Mutations in a minibinder against the transcriptional regulator SlyA

The target is the transcriptional regulator SlyA from Oscillospiraceae.

Target sequence: MNDDIRFIVGLLGQIHILHRIYVHRALSATDIYFGQFPILEYVEKHEKCTQRELADTLQVSPPSIATSVKRMQKTGLLEKENDENDLRRTRISITEKGRAQMNQCRRAFDMIDLQMFEGFSEEETALFKEYLSRVIANLTTDEFRGKTMFSLIQTMTNEKHAQLRGKEGSI

Starting binder sequence: DDDDDDDDNAIVGRFFAYRFYEAFERGDFSRASQILRRFENFSKRTGSEAAVDAFFYWLRLLIF

In silico complex, binder last:
């Protein structure tokens, strides 16, 4: 095996790990968890929405949404206006802290990708794109040709599921 | 309005990506596959490219 090939494959792994570290640090600088970000985003756009509207739009159970909203209220990201006699009439709004932290996350996520390519010329970026595309094409054998990214992830997930079932059968 | 629907559909896409990732990382591949099928049905029903784009962008942040 070419030593450069082995080294380059290792670099892909290092890029993955470093990118994960920066994403984690961006969130850790706020009170926001990944699962909360889309919830806050909806509330930011739909101020004074109900928990039912939120649950319906995100297609999750009302108890799951209630738990998430309660946690975000405790950390000061959301606020509620309750009807004392009917919790189904609660209205949810993003706080000034919640909006500021959402904007902080958005800026940080955008900057990670820009940081990775700092100092690259247009020509260097184009060559990098070309080489990555050729590596992907070499892996895209007949069974993967024409498959969407969605289909590839489904294939990966199904194979992991089948592997787990195979191990259970070995017991 | 179509633009408002696209924004909401993008938010849904990001949330599905998180739910898929959470199930996948804990080894619940049956649940992960179910979530992925539910999102596929959502994307077909709405025709939303914004939801699909948001799903894969967010999943990239989570998986990488």

All structures and binding outcomes reported here are computed rather than measured.

Design 1 changes the starting binder from I to E at position 11, F to A at position 39 and I to D at position 63, and its predicted binding is far inferior. The variant cannot be placed reliably on the target. In the parent, I11 lies against target P38, E41 and Y42, and F39 against target F150. A carboxylate beside target E41 and the loss of an aromatic ring are both plausible costs, but their effects are not separated.

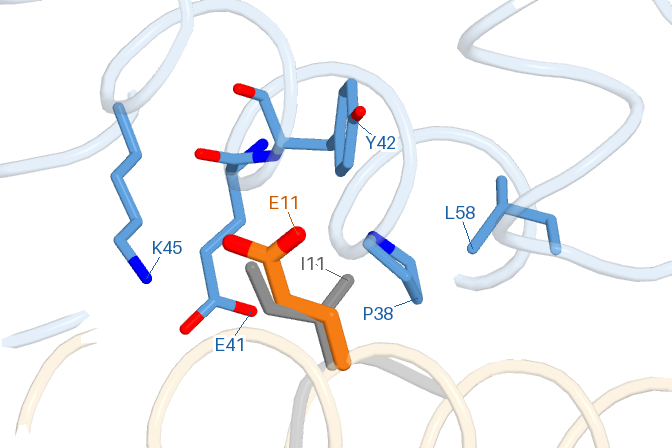
I to E at position 11, overlaid on the parent's pose, with the old side chain gray, the new one orange and target P38, E41, Y42, K45 and L58 blue. Each close-up shows one of several predicted models, with close polar atoms joined by dashes; some don't hold up in repeat predictions, and the text doesn't count them.

Design 2, F to M at position 15, is expected to strengthen the complex. In helix 1, F15 contacts target P38, I39, L58 and V60. M15 keeps all but I39, and binder S33 gains a backbone hydrogen bond to target Q154. Flexible methionine may fit this nonpolar patch more easily than a rigid ring. This design becomes the parent.

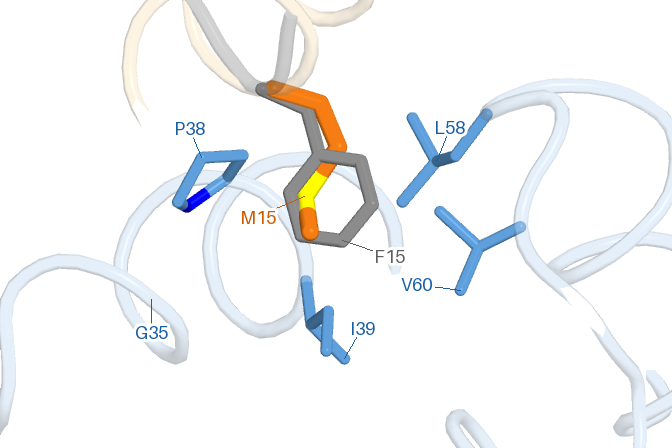
F to M at position 15, with target G35, P38, I39, L58 and V60.

In design 3, with Y to F at position 18, F to D at position 20, S to Y at position 30 and S to A at position 43, predicted recognition of the target is far poorer than in the parent. No dependable model of the complex emerges. The parent's Y18 rests on target F34 and G35, and its F20 on target I153, while both serines are marginal. Placing a charge against nonpolar I153 is a likely liability, although it is not tested alone.

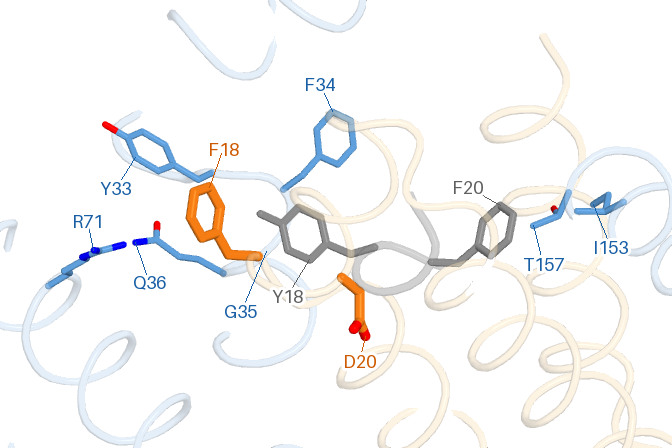
Y to F at position 18 and F to D at position 20, overlaid on the parent's pose near target F34, G35, I153 and T157.

Design 4 combines F to Q at position 16, R to L at position 19 and R to W at position 60, and the prediction is better binding. Where F16 leans on target Q59, Q16 hydrogen-bonds to the backbone of target L58 and Q59. W60 settles against target H19, whereas the parent's R60 has no stable partner, and position 19 remains peripheral. Binder Y57 also gains a hydrogen bond to target D113, though some contacts elsewhere lapse. All three mutations are carried forward in the new parent.

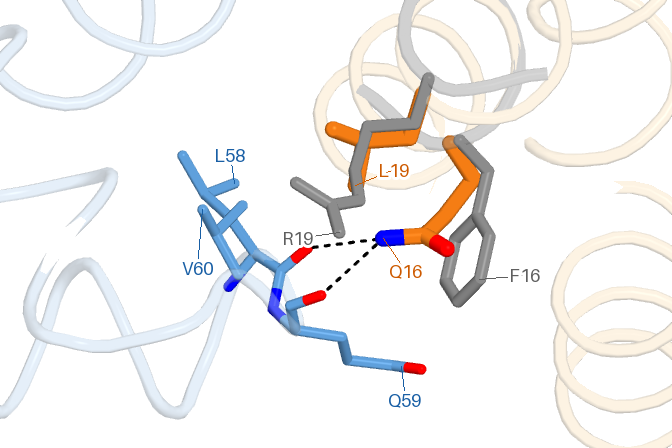
F to Q at position 16 and R to L at position 19, with target L58, Q59 and V60.

If I to N at position 11, R to A at position 14, L to Q at position 36 and F to M at position 56 are introduced, as in design 5, binding is predicted to weaken greatly. The variant's placement is uncertain. In the parent, I11 and R14 cover target P38, R14 forms a salt bridge with target E41, and L36 and F56 share target F150 and I153. Removing nonpolar surface from both regions, along with a charge pair, probably explains the decline.

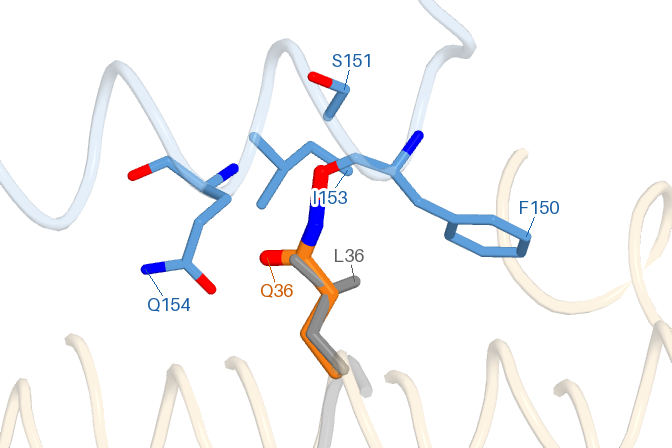
L to Q at position 36, with target F150, S151, I153 and Q154.

Design 6, Q to L at position 16, is set against the parent, and its computed binding is inferior. L16 still touches target Q59, but its side chain cannot hydrogen-bond to the backbone of target L58 and Q59. Renewed contacts of binder V12 with target T57 and binder L61 with target F109 do not compensate. This single mutation suggests that the site rewards a hydrogen-bonding amide over a hydrocarbon of similar size.

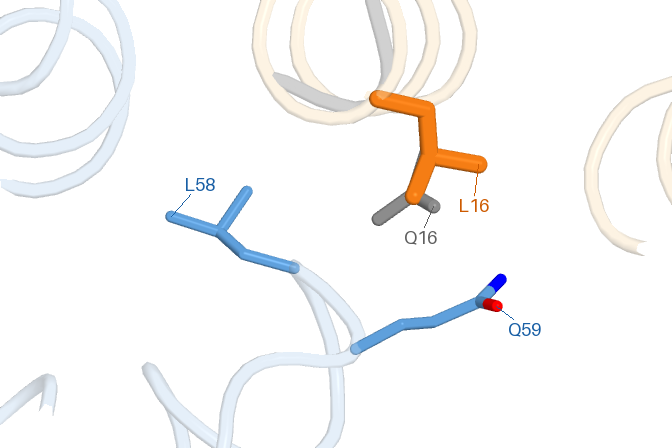
Q to L at position 16, with target L58 and Q59.

Design 7, with M to L at position 15, F to I at position 24, W to M at position 58 and L to W at position 59, is expected to weaken the complex severely. L15 loses target I39, I24 loses target M156 and K160, and M58 retains only F34 of the target's F34, F37 and F109 cluster. W59 gains packing against target I153 and M156, apparently too little to offset the thinner coverage elsewhere.

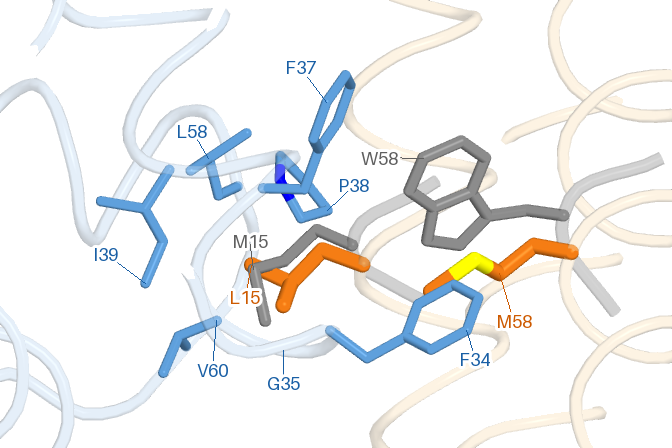
M to L at position 15 and W to M at position 58, with target F34, F37, P38, I39, L58 and V60.

In design 8, with Y to S at position 18, S to F at position 43, F to I at position 56 and Y to H at position 57, modelled recognition is poorer than in the parent. S18 only grazes target F34 and G35, and I56 keeps target M149 but loses F150 and I153. H57 preserves the hydrogen bond to target D113, and F43 finds no lasting partner. Losing the rings at positions 18 and 56 may outweigh new hydrogen bonds elsewhere to target R20 and N158.

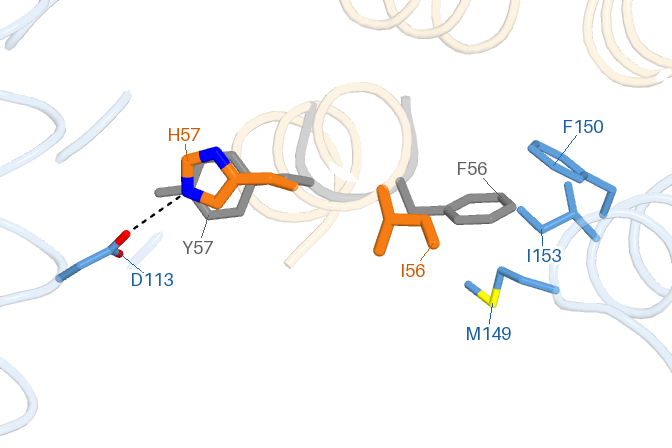
F to I at position 56 and Y to H at position 57, with target D113, M149, F150 and I153.

For design 9, with L to F at position 19, F to Q at position 42 and I to F at position 63, the prediction is essentially no change. F19 reaches target V60, Q42 hydrogen-bonds to target Q59, and F63 makes a backbone hydrogen bond to target R20. Binder Q16, however, loses its bond to the backbone of target Q59, so gains and losses may cancel. Design 4 remains the parent.

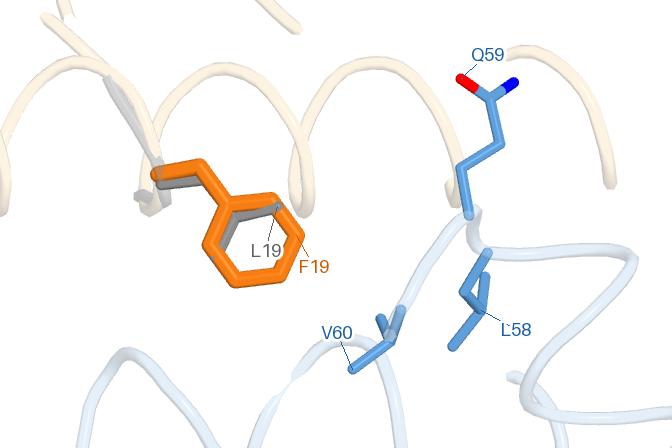
L to F at position 19, with target L58, Q59 and V60.

When design 10 introduces D to E at position 8, F to Y at position 24, S to E at position 30 and I to G at position 63, binding is predicted to improve. The longer E8 keeps a hydrogen bond to target H46 and reaches T57, giving up the salt bridge with K45. Y24 holds target T157 and K160 but not M156, E30 newly meets target H161, and G63 stays marginal while neighboring F64 gains target I153. No single mutation can be credited, and all four pass into the new parent.

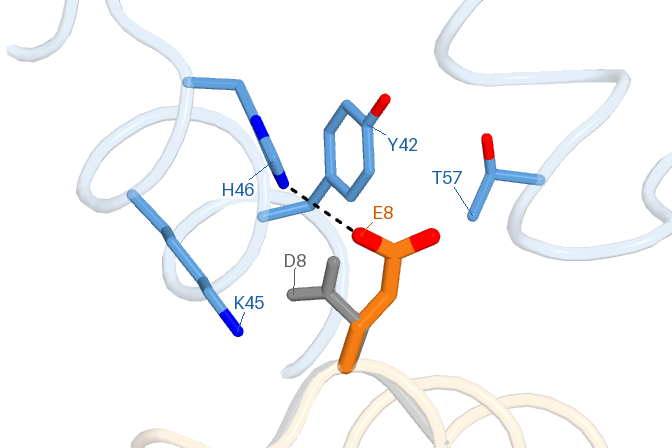
D to E at position 8, with target Y42, K45, H46 and T57.

Design 11 carries I to Y at position 11, Y to V at position 18, E to R at position 30 and L to I at position 36, and against the parent its computed binding is far inferior. Y11 adds a hydrogen bond to the backbone of target P38, but V18 loses target F34, R30 loses target H161 and I36 loses target Q154. Binder E8 and V12 also lose contacts, possibly because the bulky tyrosine displaces the start of helix 1.

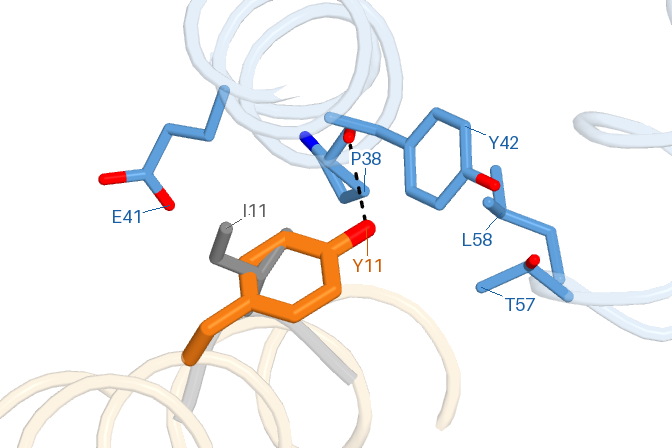
I to Y at position 11, with target P38, E41, Y42, T57 and L58.

Design 12, with Q to R at position 34, R to S at position 37 and F to Y at position 42, is expected to leave the complex about as stable as before. Of these helix 2 residues, only S37 gains an interaction, a hydrogen bond to target Q154. R34 stays free of the target, and Y42 merely brushes target Q59. The new bond may do little more than replace one to water, and the mutations are not retained.

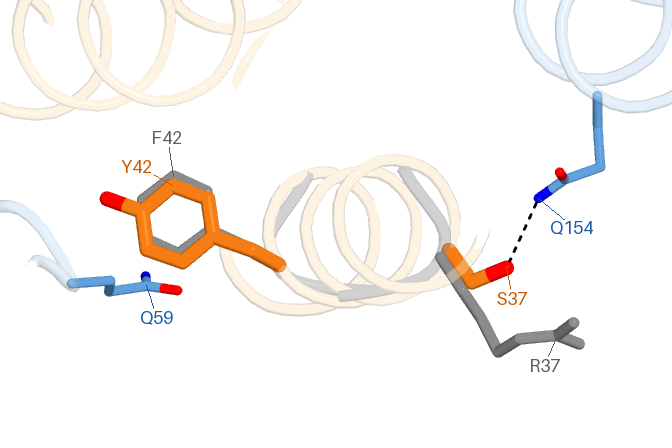
R to S at position 37 and F to Y at position 42, with target Q59 and Q154.

In design 13, D to N at position 6, predicted recognition is about equal to that of the parent. Neither residue at this loop position engages the target persistently, which is consistent with its charge mattering little. The parent is unchanged.

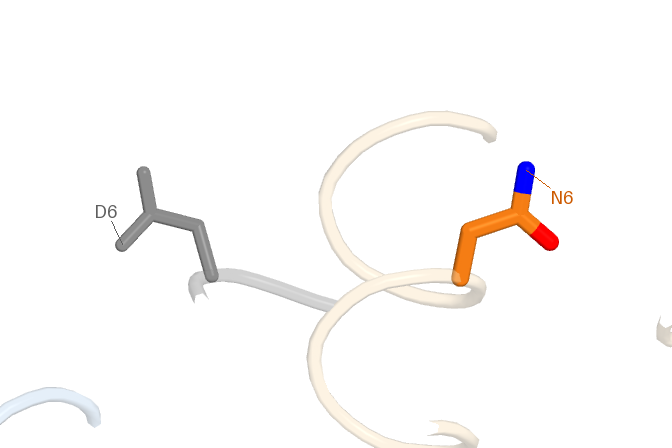
D to N at position 6, with the parent overlaid on the new pose and no target residue near enough to draw.

For design 14, with L to F at position 36, E to N at position 40 and F to Q at position 64, the prediction is much worse binding. F36 still meets target F150, I153 and Q154, and N40 still meets F150. The visible loss is at the binder's C terminus, where Q64 gives up the packing of F64 against target I153 and M156. That may contribute, but the contacts alone do not clearly explain so large a decline.

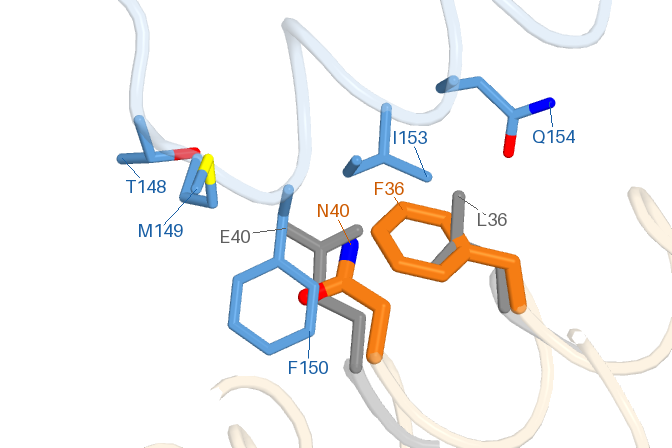
L to F at position 36 and E to N at position 40, with target T148, M149, F150, I153 and Q154.

If D to E at position 7, F to Y at position 42 and W to F at position 58 are introduced, as in design 15, binding is predicted to stay about the same. E7 forms a salt bridge with target K45, and Y42 remains peripheral. F58 keeps target F34 and F37 but not F109. A smaller aromatic ring thus seems tolerable, at least alongside these mutations. Design 10 remains the parent.

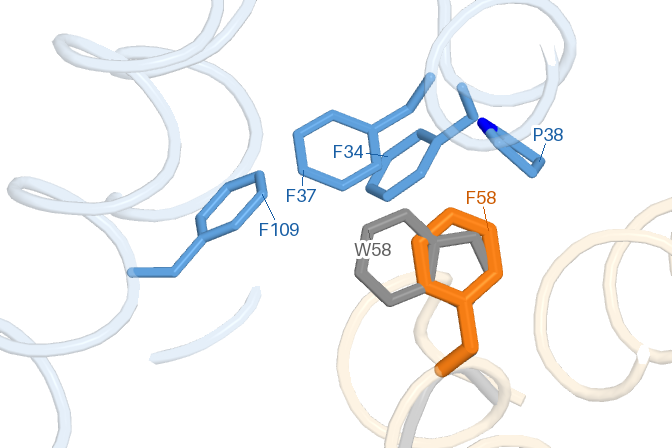
W to F at position 58, with target F34, F37, P38 and F109.

Design 16, F to Y at position 29, is compared with the parent, and its computed binding is indistinguishable. The ring in helix 2 still lies along target T157, K160 and H161, although contact with L164 lapses. The shared aromatic surface appears sufficient, and the parent keeps F29.

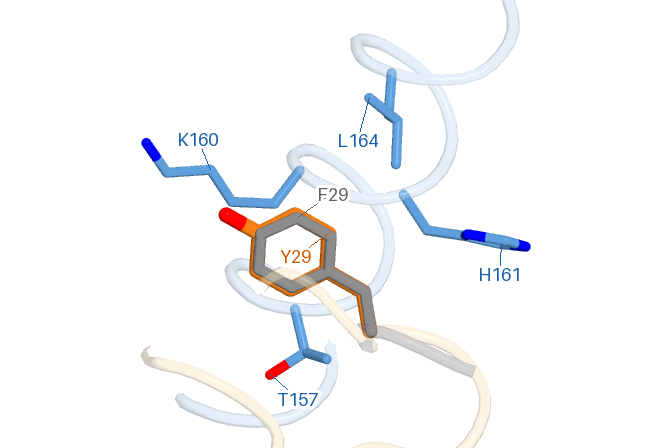
F to Y at position 29, with target T157, K160, H161 and L164.

Design 17, with Q to A at position 16, Y to S at position 24, E to G at position 30 and E to M at position 40, is expected to weaken the complex. A16 loses the bonds to the backbone of target L58 and Q59, S24 no longer reaches target T157 and K160, and G30 scarcely meets target H161. M40 maintains contact with target F150, so the three shortened side chains are the likelier cause.

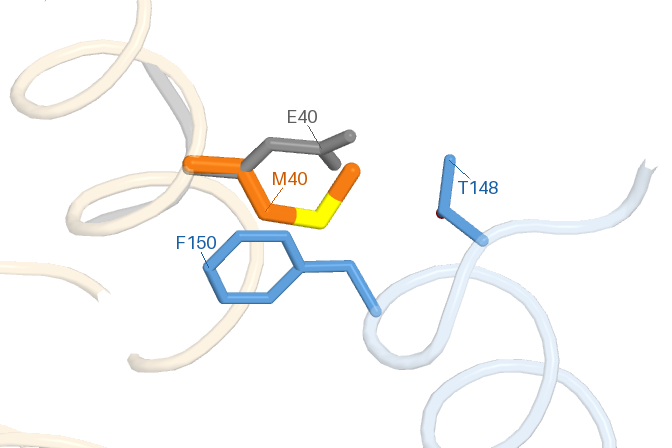
E to M at position 40, with target T148 and F150.

In design 18, D to E at position 7 alone, modelled recognition roughly matches that of the parent. The longer side chain turns a glancing contact with target K45 into a salt bridge. As in design 15, no net benefit follows, perhaps because a charge pair on a loop competes with water. The mutation is not kept.

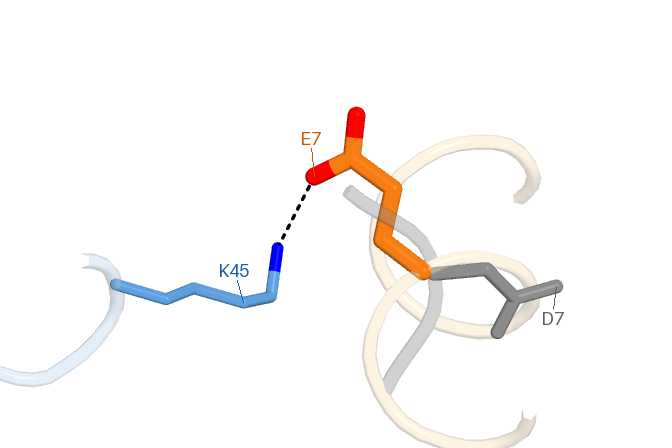
D to E at position 7, with target K45.

For design 19, with Q to S at position 16, L to W at position 19 and S to F at position 43, the prediction is worse binding. W19 gains packing against target V60 and F43 against target F150, but S16 loses the bonds to the backbone of target L58 and Q59. Serine is polar but probably too short, which agrees with the declines that accompany the other replacements of Q16.

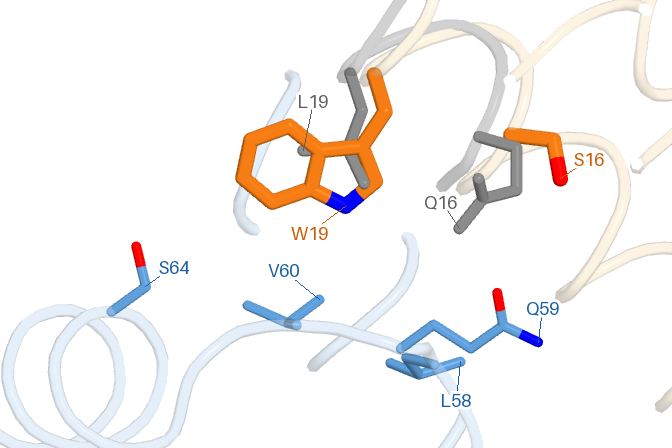
L to W at position 19 and Q to S at position 16, with target L58, Q59, V60 and S64.

Design 10 is the best overall, with a confidently modelled interface and far better predicted binding than the starting binder. It accumulates the mutations of designs 2, 4 and 10, and so carries E8, M15, Q16, L19, Y24, E30, W60 and G63.

Final binder sequence: DDDDDDDENAIVGRMQAYLFYEAYERGDFERASQILRRFENFSKRTGSEAAVDAFFYWLWLLGF

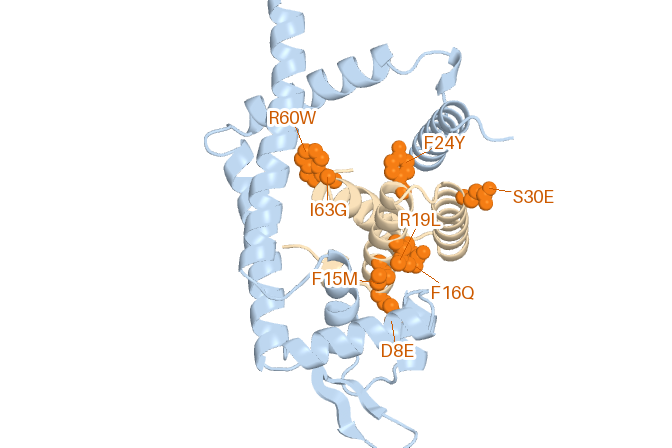
The final complex, with the target pale blue, the binder pale orange and side chains that differ from the start as orange spheres.

The predictions favor broad nonpolar coverage of SlyA, supported by a few well-placed polar groups. In binder helix 1, they favor aliphatic I11 and flexible M15 against target P38 and L58, R14 paired with target E41, and a glutamine at position 16 that reaches the backbone of target L58 and Q59. The preferences at positions 15 and 16 rest on single mutations, while the others are inferred from combined changes and contacts.

Aromatic residues at binder positions 18 and 58 suit the surface around target F34, and rings at positions 24 and 29 suit target T157 and K160. Hydrophobic residues at positions 20, 36, 39, 56 and 64 cover the patch around target F150 and I153. Binder E8, E30 and W60 meet target H46, H161 and H19, respectively, and binder Y57 hydrogen-bonds to target D113.

The predictions disfavor designs that put charged or polar groups in place of the hydrophobic residues at positions 11, 20, 36 or 64, remove the interface rings at positions 18, 24, 39, 56 or 58, or replace Q16 with leucine or a short side chain. Extra polar contacts from positions 7, 37 and 42 bring no evident gain in predicted binding.